# Side-chain replacements in a minibinder against a bacterial DNA repair methyltransferase

The surface covered by the binder combined helices, a short stretch of strand and several loops, with hydrophobic side chains lying among charged and polar ones. It belonged to a bacterial methylated-DNA--[protein]-cysteine S-methyltransferase, and the binder was a helical protein of 68 residues. All structures and outcomes described here were computed predictions, unverified by measurement.

Target sequence: MINPLLHHHIFETIFGFAAIVFKKDNSSVKRIFLPLNSKAASEKLLQETHSSSPGHTPKILKLSSNIQAYFNGTPISLSMESIDLSKLSDLEQLVLKTVATIKYGTTQTYGQISEQIGRSRAYRFVGTTLAKNPFPLVIPCHRIVRADGSPGGFAGGTTLKERMLSMEKQNLRSGECHETIK

Starting binder: MEEFIKELRKFSPDDKVTYFYAYFGSQANFGGDLDFEAYLKLVDEIENEEDAEYLRDLVENYKEFLAQ

Each round made one or more replacements in the working design, meaning the best binder so far, and was judged against it. The starting binder could not be placed reliably on the target.

## Round 1: D14T

D14T made the binder's predicted binding no better or worse. In place of the acidic aspartate in binder helix 2, threonine only grazed target Asn37. The replacement was not kept.

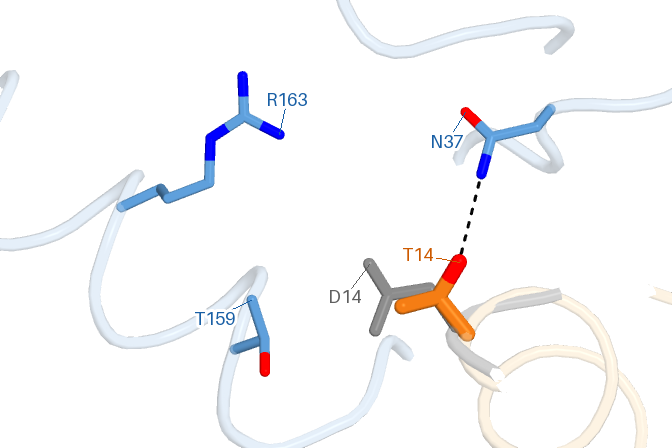
D14T, with the old side chain in gray, the new one in orange, and target Asn37, Thr159 and Arg163 in blue. The close-ups each come from a single predicted structure, whose polar contacts are dashed; some don't hold up in repeat predictions, and the text doesn't count them.

## Round 2: S12N

S12N left modelled binding about as it was. It exchanged one small polar side chain for another in a binder loop, and neither version had a dependable placement. Ser12 stayed.

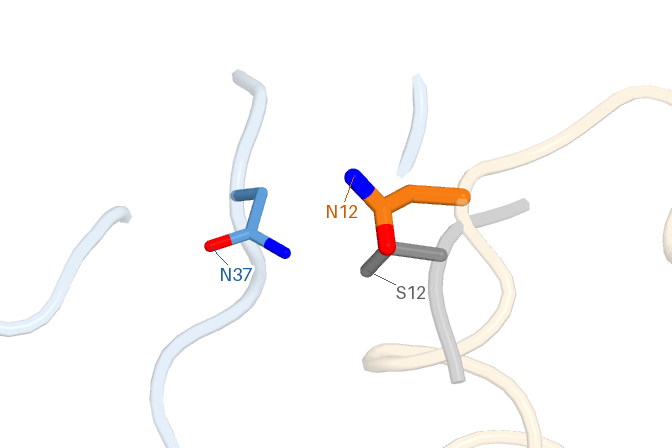
S12N, shown with target Asn37.

## Round 3: T18E+Y54F

T18E+Y54F disfavored binding in the prediction. The pair added a negative charge to binder helix 2 and removed a hydroxyl from helix 4. There were no trustworthy contacts to explain the loss, and neither replacement could be blamed alone. The pair was dropped.

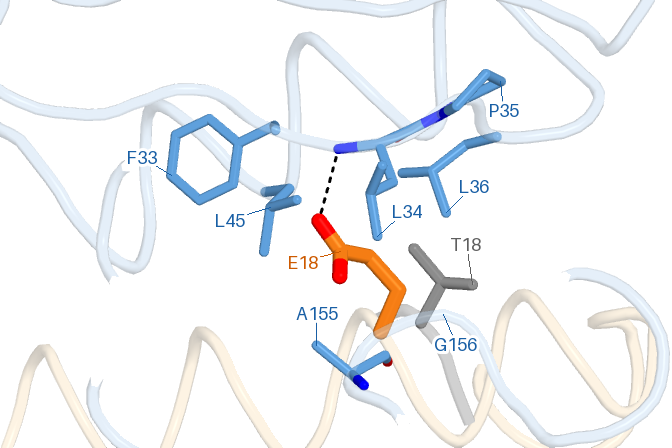
T18E, shown with target residues including Leu34, Leu36, Ala155 and Gly156.

## Round 4: Y19N+E50Q

The computed outcome of Y19N+E50Q for engagement of the target was a loss. An aromatic ring in binder helix 2 became a small amide, and helix 4 lost a charge. The binder's position remained uncertain, so the cause was unresolved, and neither replacement was kept.

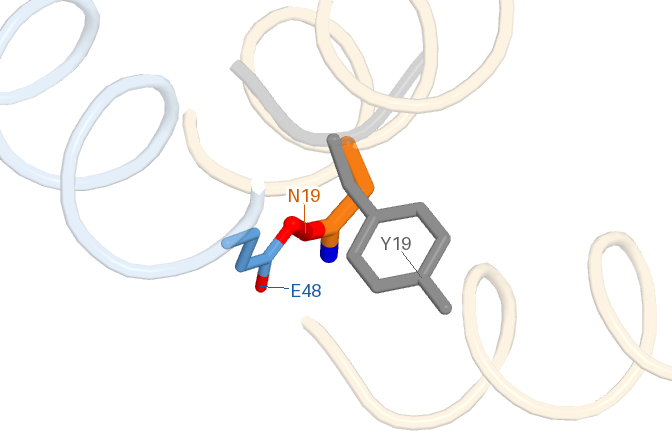
Y19N, with the old binder laid onto the new pose and target Glu48 drawn.

## Round 5: Q27V

With Q27V in the binder, expected affinity held roughly steady. Valine replaced a polar side chain in helix 2 but found no lasting partner on the target. The starting sequence remained the working design.

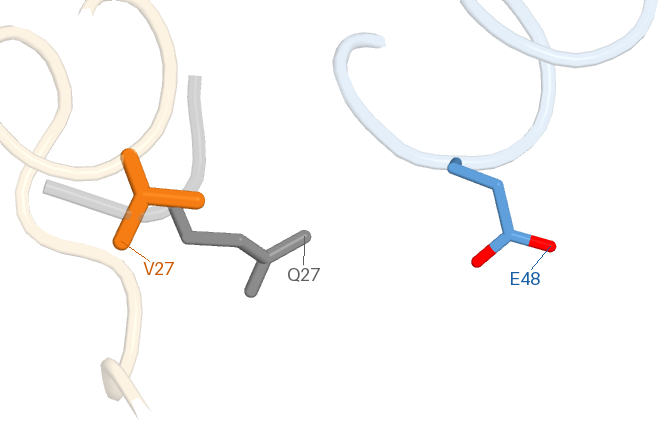
Q27V, shown with target Glu48.

## Round 6: F11L

F11L made the binder bind better in the model, and the complex now had a defined arrangement. Leu11, in a binder loop, only brushed target Ala41, which hardly explained the gain. The smaller side chain may have let nearby residues settle against the target. F11L entered the working design.

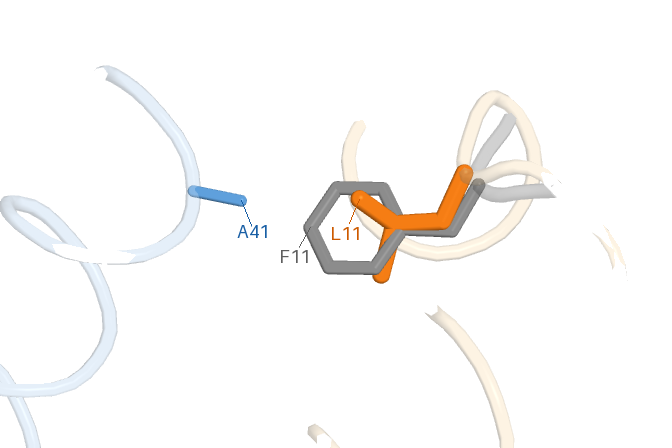
F11L, shown with target Ala41.

## Round 7: D15V

D15V greatly weakened predicted binding. Asp15, in binder helix 2, had rested against target Leu36 and Asn37, hydrogen bonding to Asn37 and to the backbone of Asn37 and Ser38. With valine, the binder no longer had a reliable placement, probably because a nonpolar side chain could not make these bonds to the target loop. Asp15 was retained.

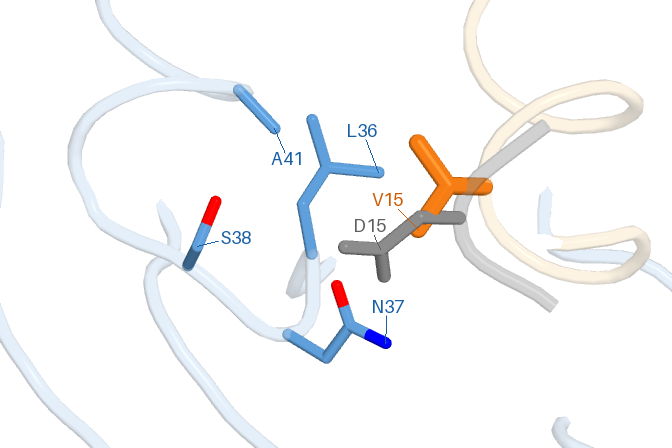
D15V, shown with target Leu36, Asn37, Ser38 and Ala41.

## Round 8: G25A

G25A, within binder helix 2, strongly favored modelled binding. Glycine and alanine both made only glancing contact with target Arg31, but the interface shifted elsewhere. Binder Thr18 gained a hydrogen bond to the backbone of target Gly156, and binder Phe30 met target Thr49. Binder Glu3 took over from Glu7 in a salt bridge with target Lys44, while binder Phe4 left target Lys44 and Glu48.

Alanine suits a helix better than glycine does, so a steadier helix 2 was a plausible cause. G25A was carried forward alongside F11L.

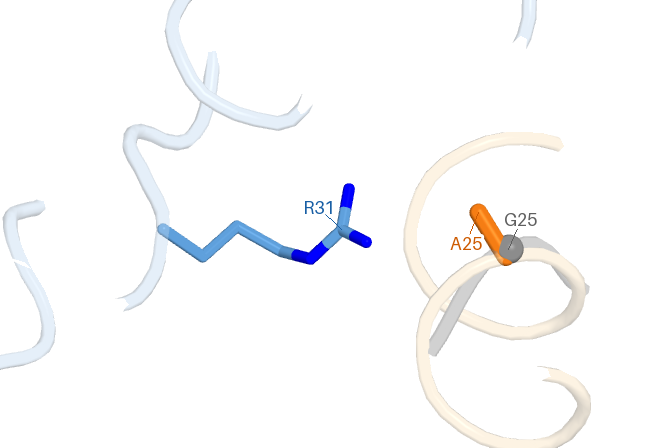
G25A, shown with target Arg31.

## Round 9: Y23L

The predicted result of Y23L was a large loss of binding. Tyr23, in binder helix 2, had lain across Leu45, Glu48 and Thr49 of a target helix, which leucine scarcely reached. Binder Glu3, Thr18 and Tyr19 also lost their respective salt bridge, hydrogen bond and packing with target Lys44, Gly156 and Leu36. A new hydrogen bond from binder Asn29 to the backbone of target Lys132 apparently could not compensate, and Tyr23 stayed.

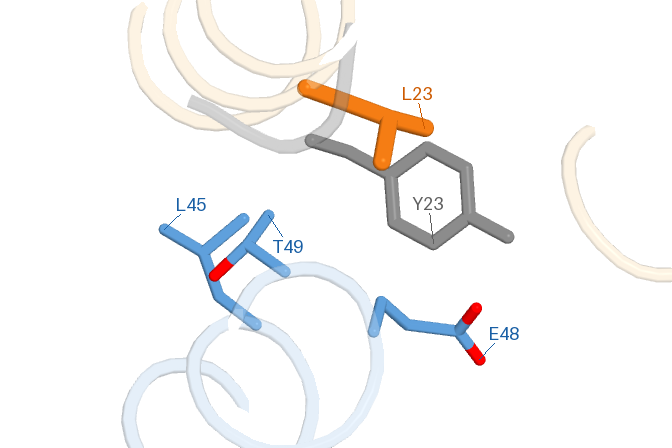
Y23L, shown with target Leu45, Glu48 and Thr49.

## Round 10: S26Q

When the binder carried S26Q, its computed affinity fell. Ser26, in helix 2, had sat against target Thr49. Glutamine kept that contact, reached target His50, and hydrogen bonded to target Arg31, His50 and the Thr49 backbone. However, binder Tyr23 lost target Leu45, and binder Phe30 lost target Thr49. Accommodating the longer side chain may have cost more than its new bonds returned. It was not kept.

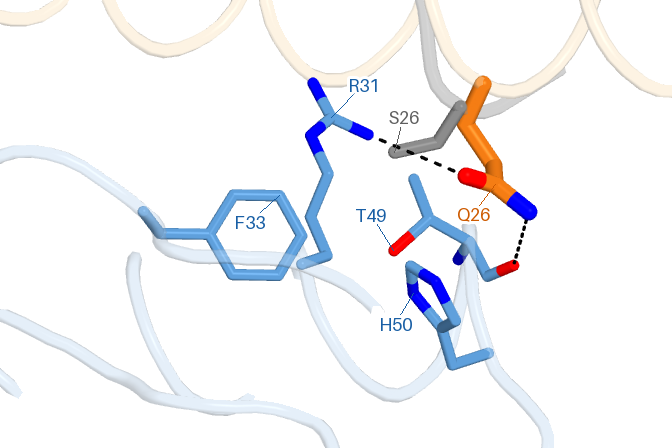
S26Q, shown with target Arg31, Phe33, Thr49 and His50.

## Round 11: Y21A+Y54F

Y21A+Y54F made for better predicted binding. In binder helix 2, Tyr21 had touched target Ala131 and Ala155 and hydrogen bonded to the Ala131 backbone, whereas alanine kept only Ala155. In helix 4, Phe54 covered the same target residues as tyrosine had: Ala131, Gly153, Phe154 and Ala155.

Binder Thr18 and Ala25 gained packing against target Gly156 and Lys132 respectively, and the backbone of binder Ala22 bonded to target Arg31. In exchange, binder Tyr23 left target Leu45, binder Phe30 left target Thr49, and binder Glu50 lost its salt bridge with target Arg146. Less bulk may have let helix 2 sit closer, although neither replacement could be credited alone. Both joined the working design.

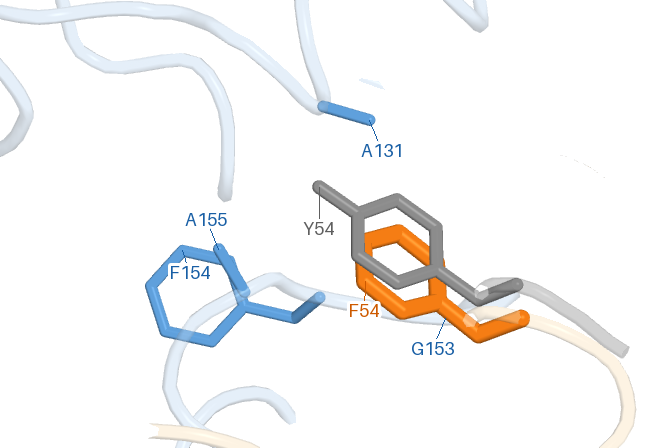
Y54F, shown with target Ala131, Gly153, Phe154 and Ala155.

## Round 12: E64S

E64S weakened binding in the model. Glu64, in binder helix 4, had formed a salt bridge with target Arg124, while the short, neutral serine made no persistent contact. Binder Asn61 gained contact with target Thr128, but binder Ala22 and Asn29 lost their hydrogen bonds to target Arg31 and Lys132 respectively. The charge pair probably helped hold the binder in position, and Glu64 was retained.

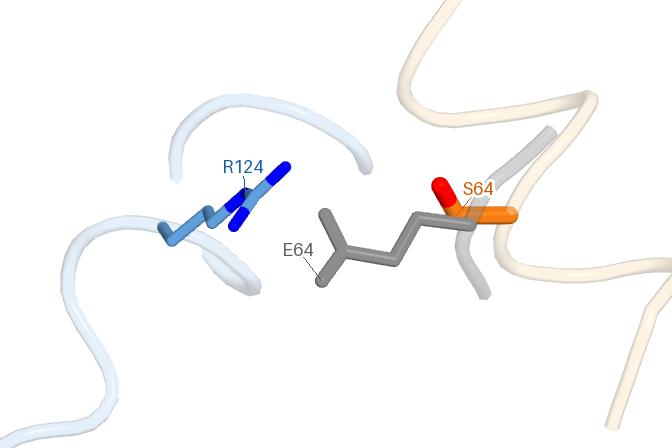
E64S, shown with target Arg124.

## Round 13: Y19R

Y19R, in binder helix 2, strongly disfavored predicted binding. Tyrosine had covered a hydrophobic patch formed by target Leu36, Ala41 and Leu45. Arginine instead lay along target Lys44 and Leu45 and formed a salt bridge with Glu48. Among other shifts, binder Asp15 lost its bond to the backbone of target Ser38, and binder Thr18 its packing against target Gly156. New polar contacts seemed a poor exchange for covering the patch, and Tyr19 stayed.

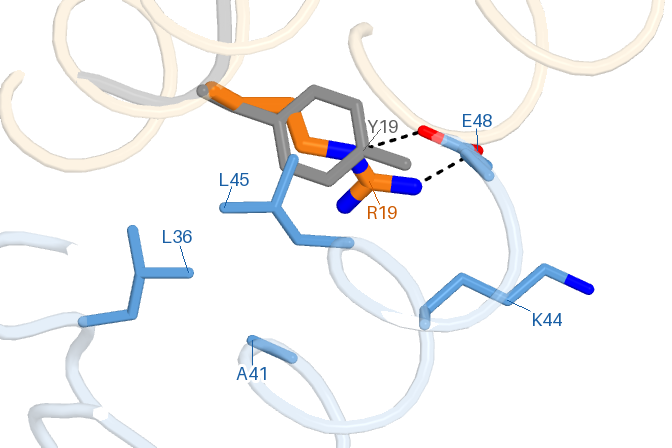
Y19R, shown with target Leu36, Ala41, Lys44, Leu45 and Glu48.

## Round 14: F54A

The modelled outcome of F54A for engagement of the target was essentially no change. The ring in binder helix 4 had contacted target Ala131 and Gly153 through Ala155, while alanine merely skimmed Gly153. Binder Asp51 replaced Val17 as a partner for target Gly157. The ring's broad contact thus appeared dispensable, but with no gain the working design kept Phe54.

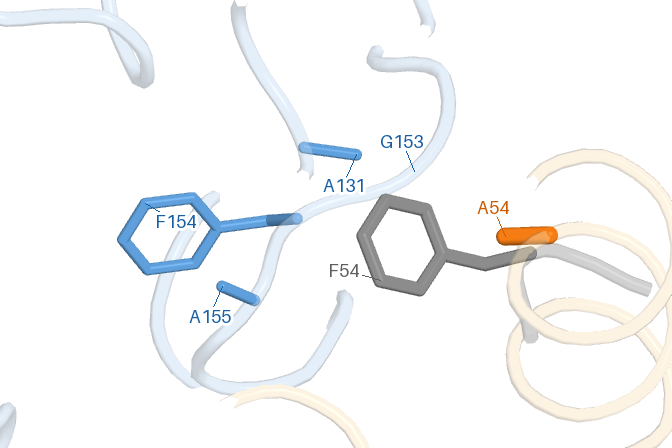
F54A, shown with target Ala131, Gly153, Phe154 and Ala155.

## Round 15: D15T

With D15T, the binder's expected affinity fell sharply. Threonine still touched target Leu36 and hydrogen bonded to Asn37, but lacked aspartate's bonds to the backbone of target Asn37 and Ser38. Binder Val17, Tyr19 and Tyr62 also lost target Gly157, Ala41 and Thr128 respectively. Together with D15V, this suggested that the loop called for a carboxylate, a good acceptor for backbone amides, and that polarity alone was insufficient. Asp15 stayed.

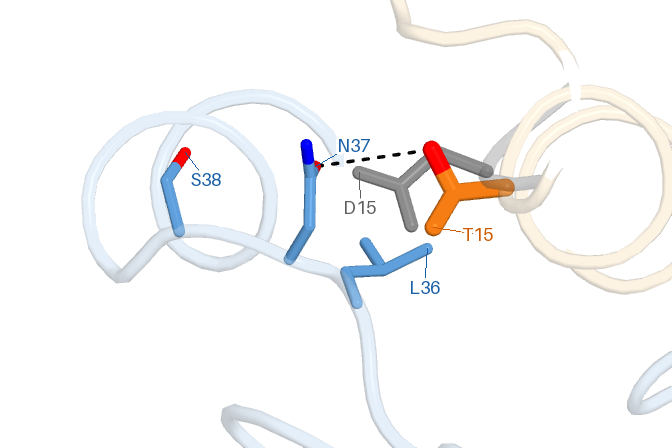
D15T, shown with target Leu36, Asn37 and Ser38.

## Round 16: Y23K+L58I

Y23K+L58I made little difference to predicted binding. Binder Lys23 traded the ring's packing against target Glu48 and Thr49 for a salt bridge with Glu48. That glutamate also gained a hydrogen bond from binder Tyr19 and was no longer near the like charge of binder Glu3. In binder helix 4, Ile58 kept leucine's contact with target Ala131 but lost Lys132. Charge pairing may have made up for the missing ring, although the two replacements could have offset each other. Neither was kept.

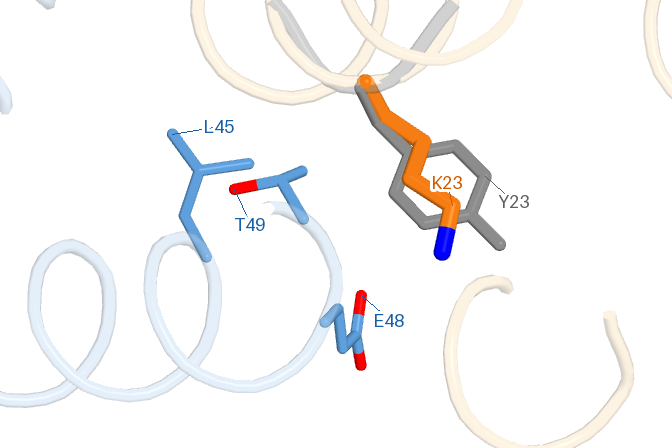
Y23K, shown with target Leu45, Glu48 and Thr49.

## Round 17: L58R

L58R severely weakened computed binding. Arginine kept contact with target Ala131 and lost Lys132, as isoleucine had, so that loss alone did not explain the result. Binder Asn29 also lost a hydrogen bond to target Lys132, while binder Phe54 and Tyr62 came away from target Ala131 and Thr128 respectively. A long, positive side chain near a target lysine may have disturbed the surrounding packing. Leu58 was retained.

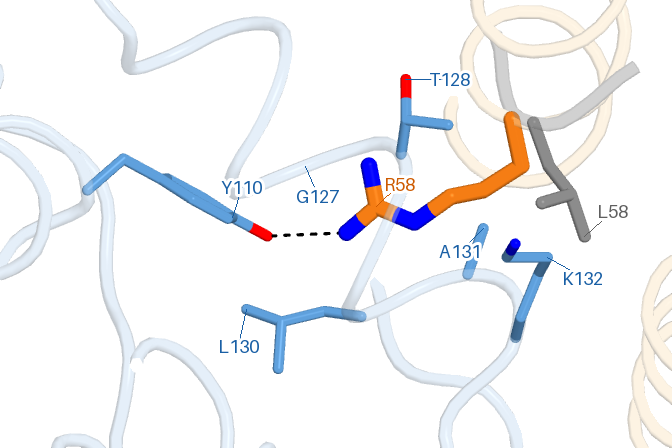
L58R, shown with target residues including Thr128, Ala131 and Lys132.

## The design carrying F11L+Y21A+G25A+Y54F

The best design overall was the working design from round 11. It was predicted to bind far better than the starting binder, with a confidently modelled interface.

Final binder: MEEFIKELRKLSPDDKVTYFAAYFASQANFGGDLDFEAYLKLVDEIENEEDAEFLRDLVENYKEFLAQ

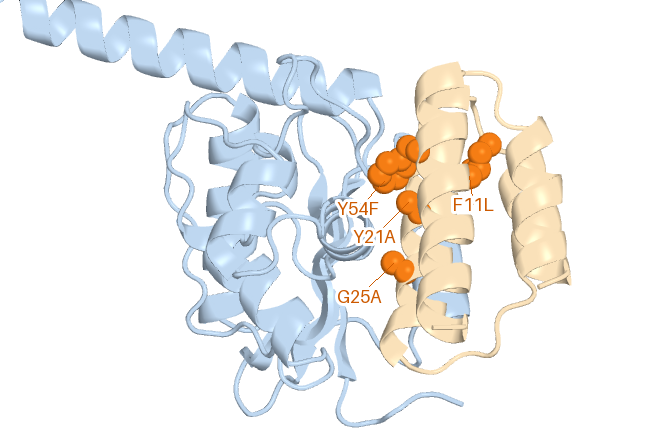
The whole final complex, with the target in pale blue, the binder in pale orange and the side chains that differ from the start as orange spheres.

## What the predictions favored for this target

Binder helix 2 carried much of the interface. The predictions favored aspartate at position 15 to bond with the target's Asn37–Ser38 loop, and tyrosine at 19 to cover target Leu36, Ala41 and Leu45. Position 23 appeared to need a side chain able to engage target Glu48, either tyrosine or possibly lysine. Small residues suited the neighboring positions: alanine over glycine at 25, serine over glutamine at 26, and alanine at 21, though that was tested only with Y54F. In the preceding loop, leucine was preferred to phenylalanine at 11.

On binder helix 4, the predictions favored an aliphatic residue at 58 against target Ala131 and glutamate at 64 opposite target Arg124, while position 54 tolerated losing its ring. The replacements most clearly to avoid were valine or threonine at binder position 15, leucine at 23, and arginine at the packing positions 19 and 58.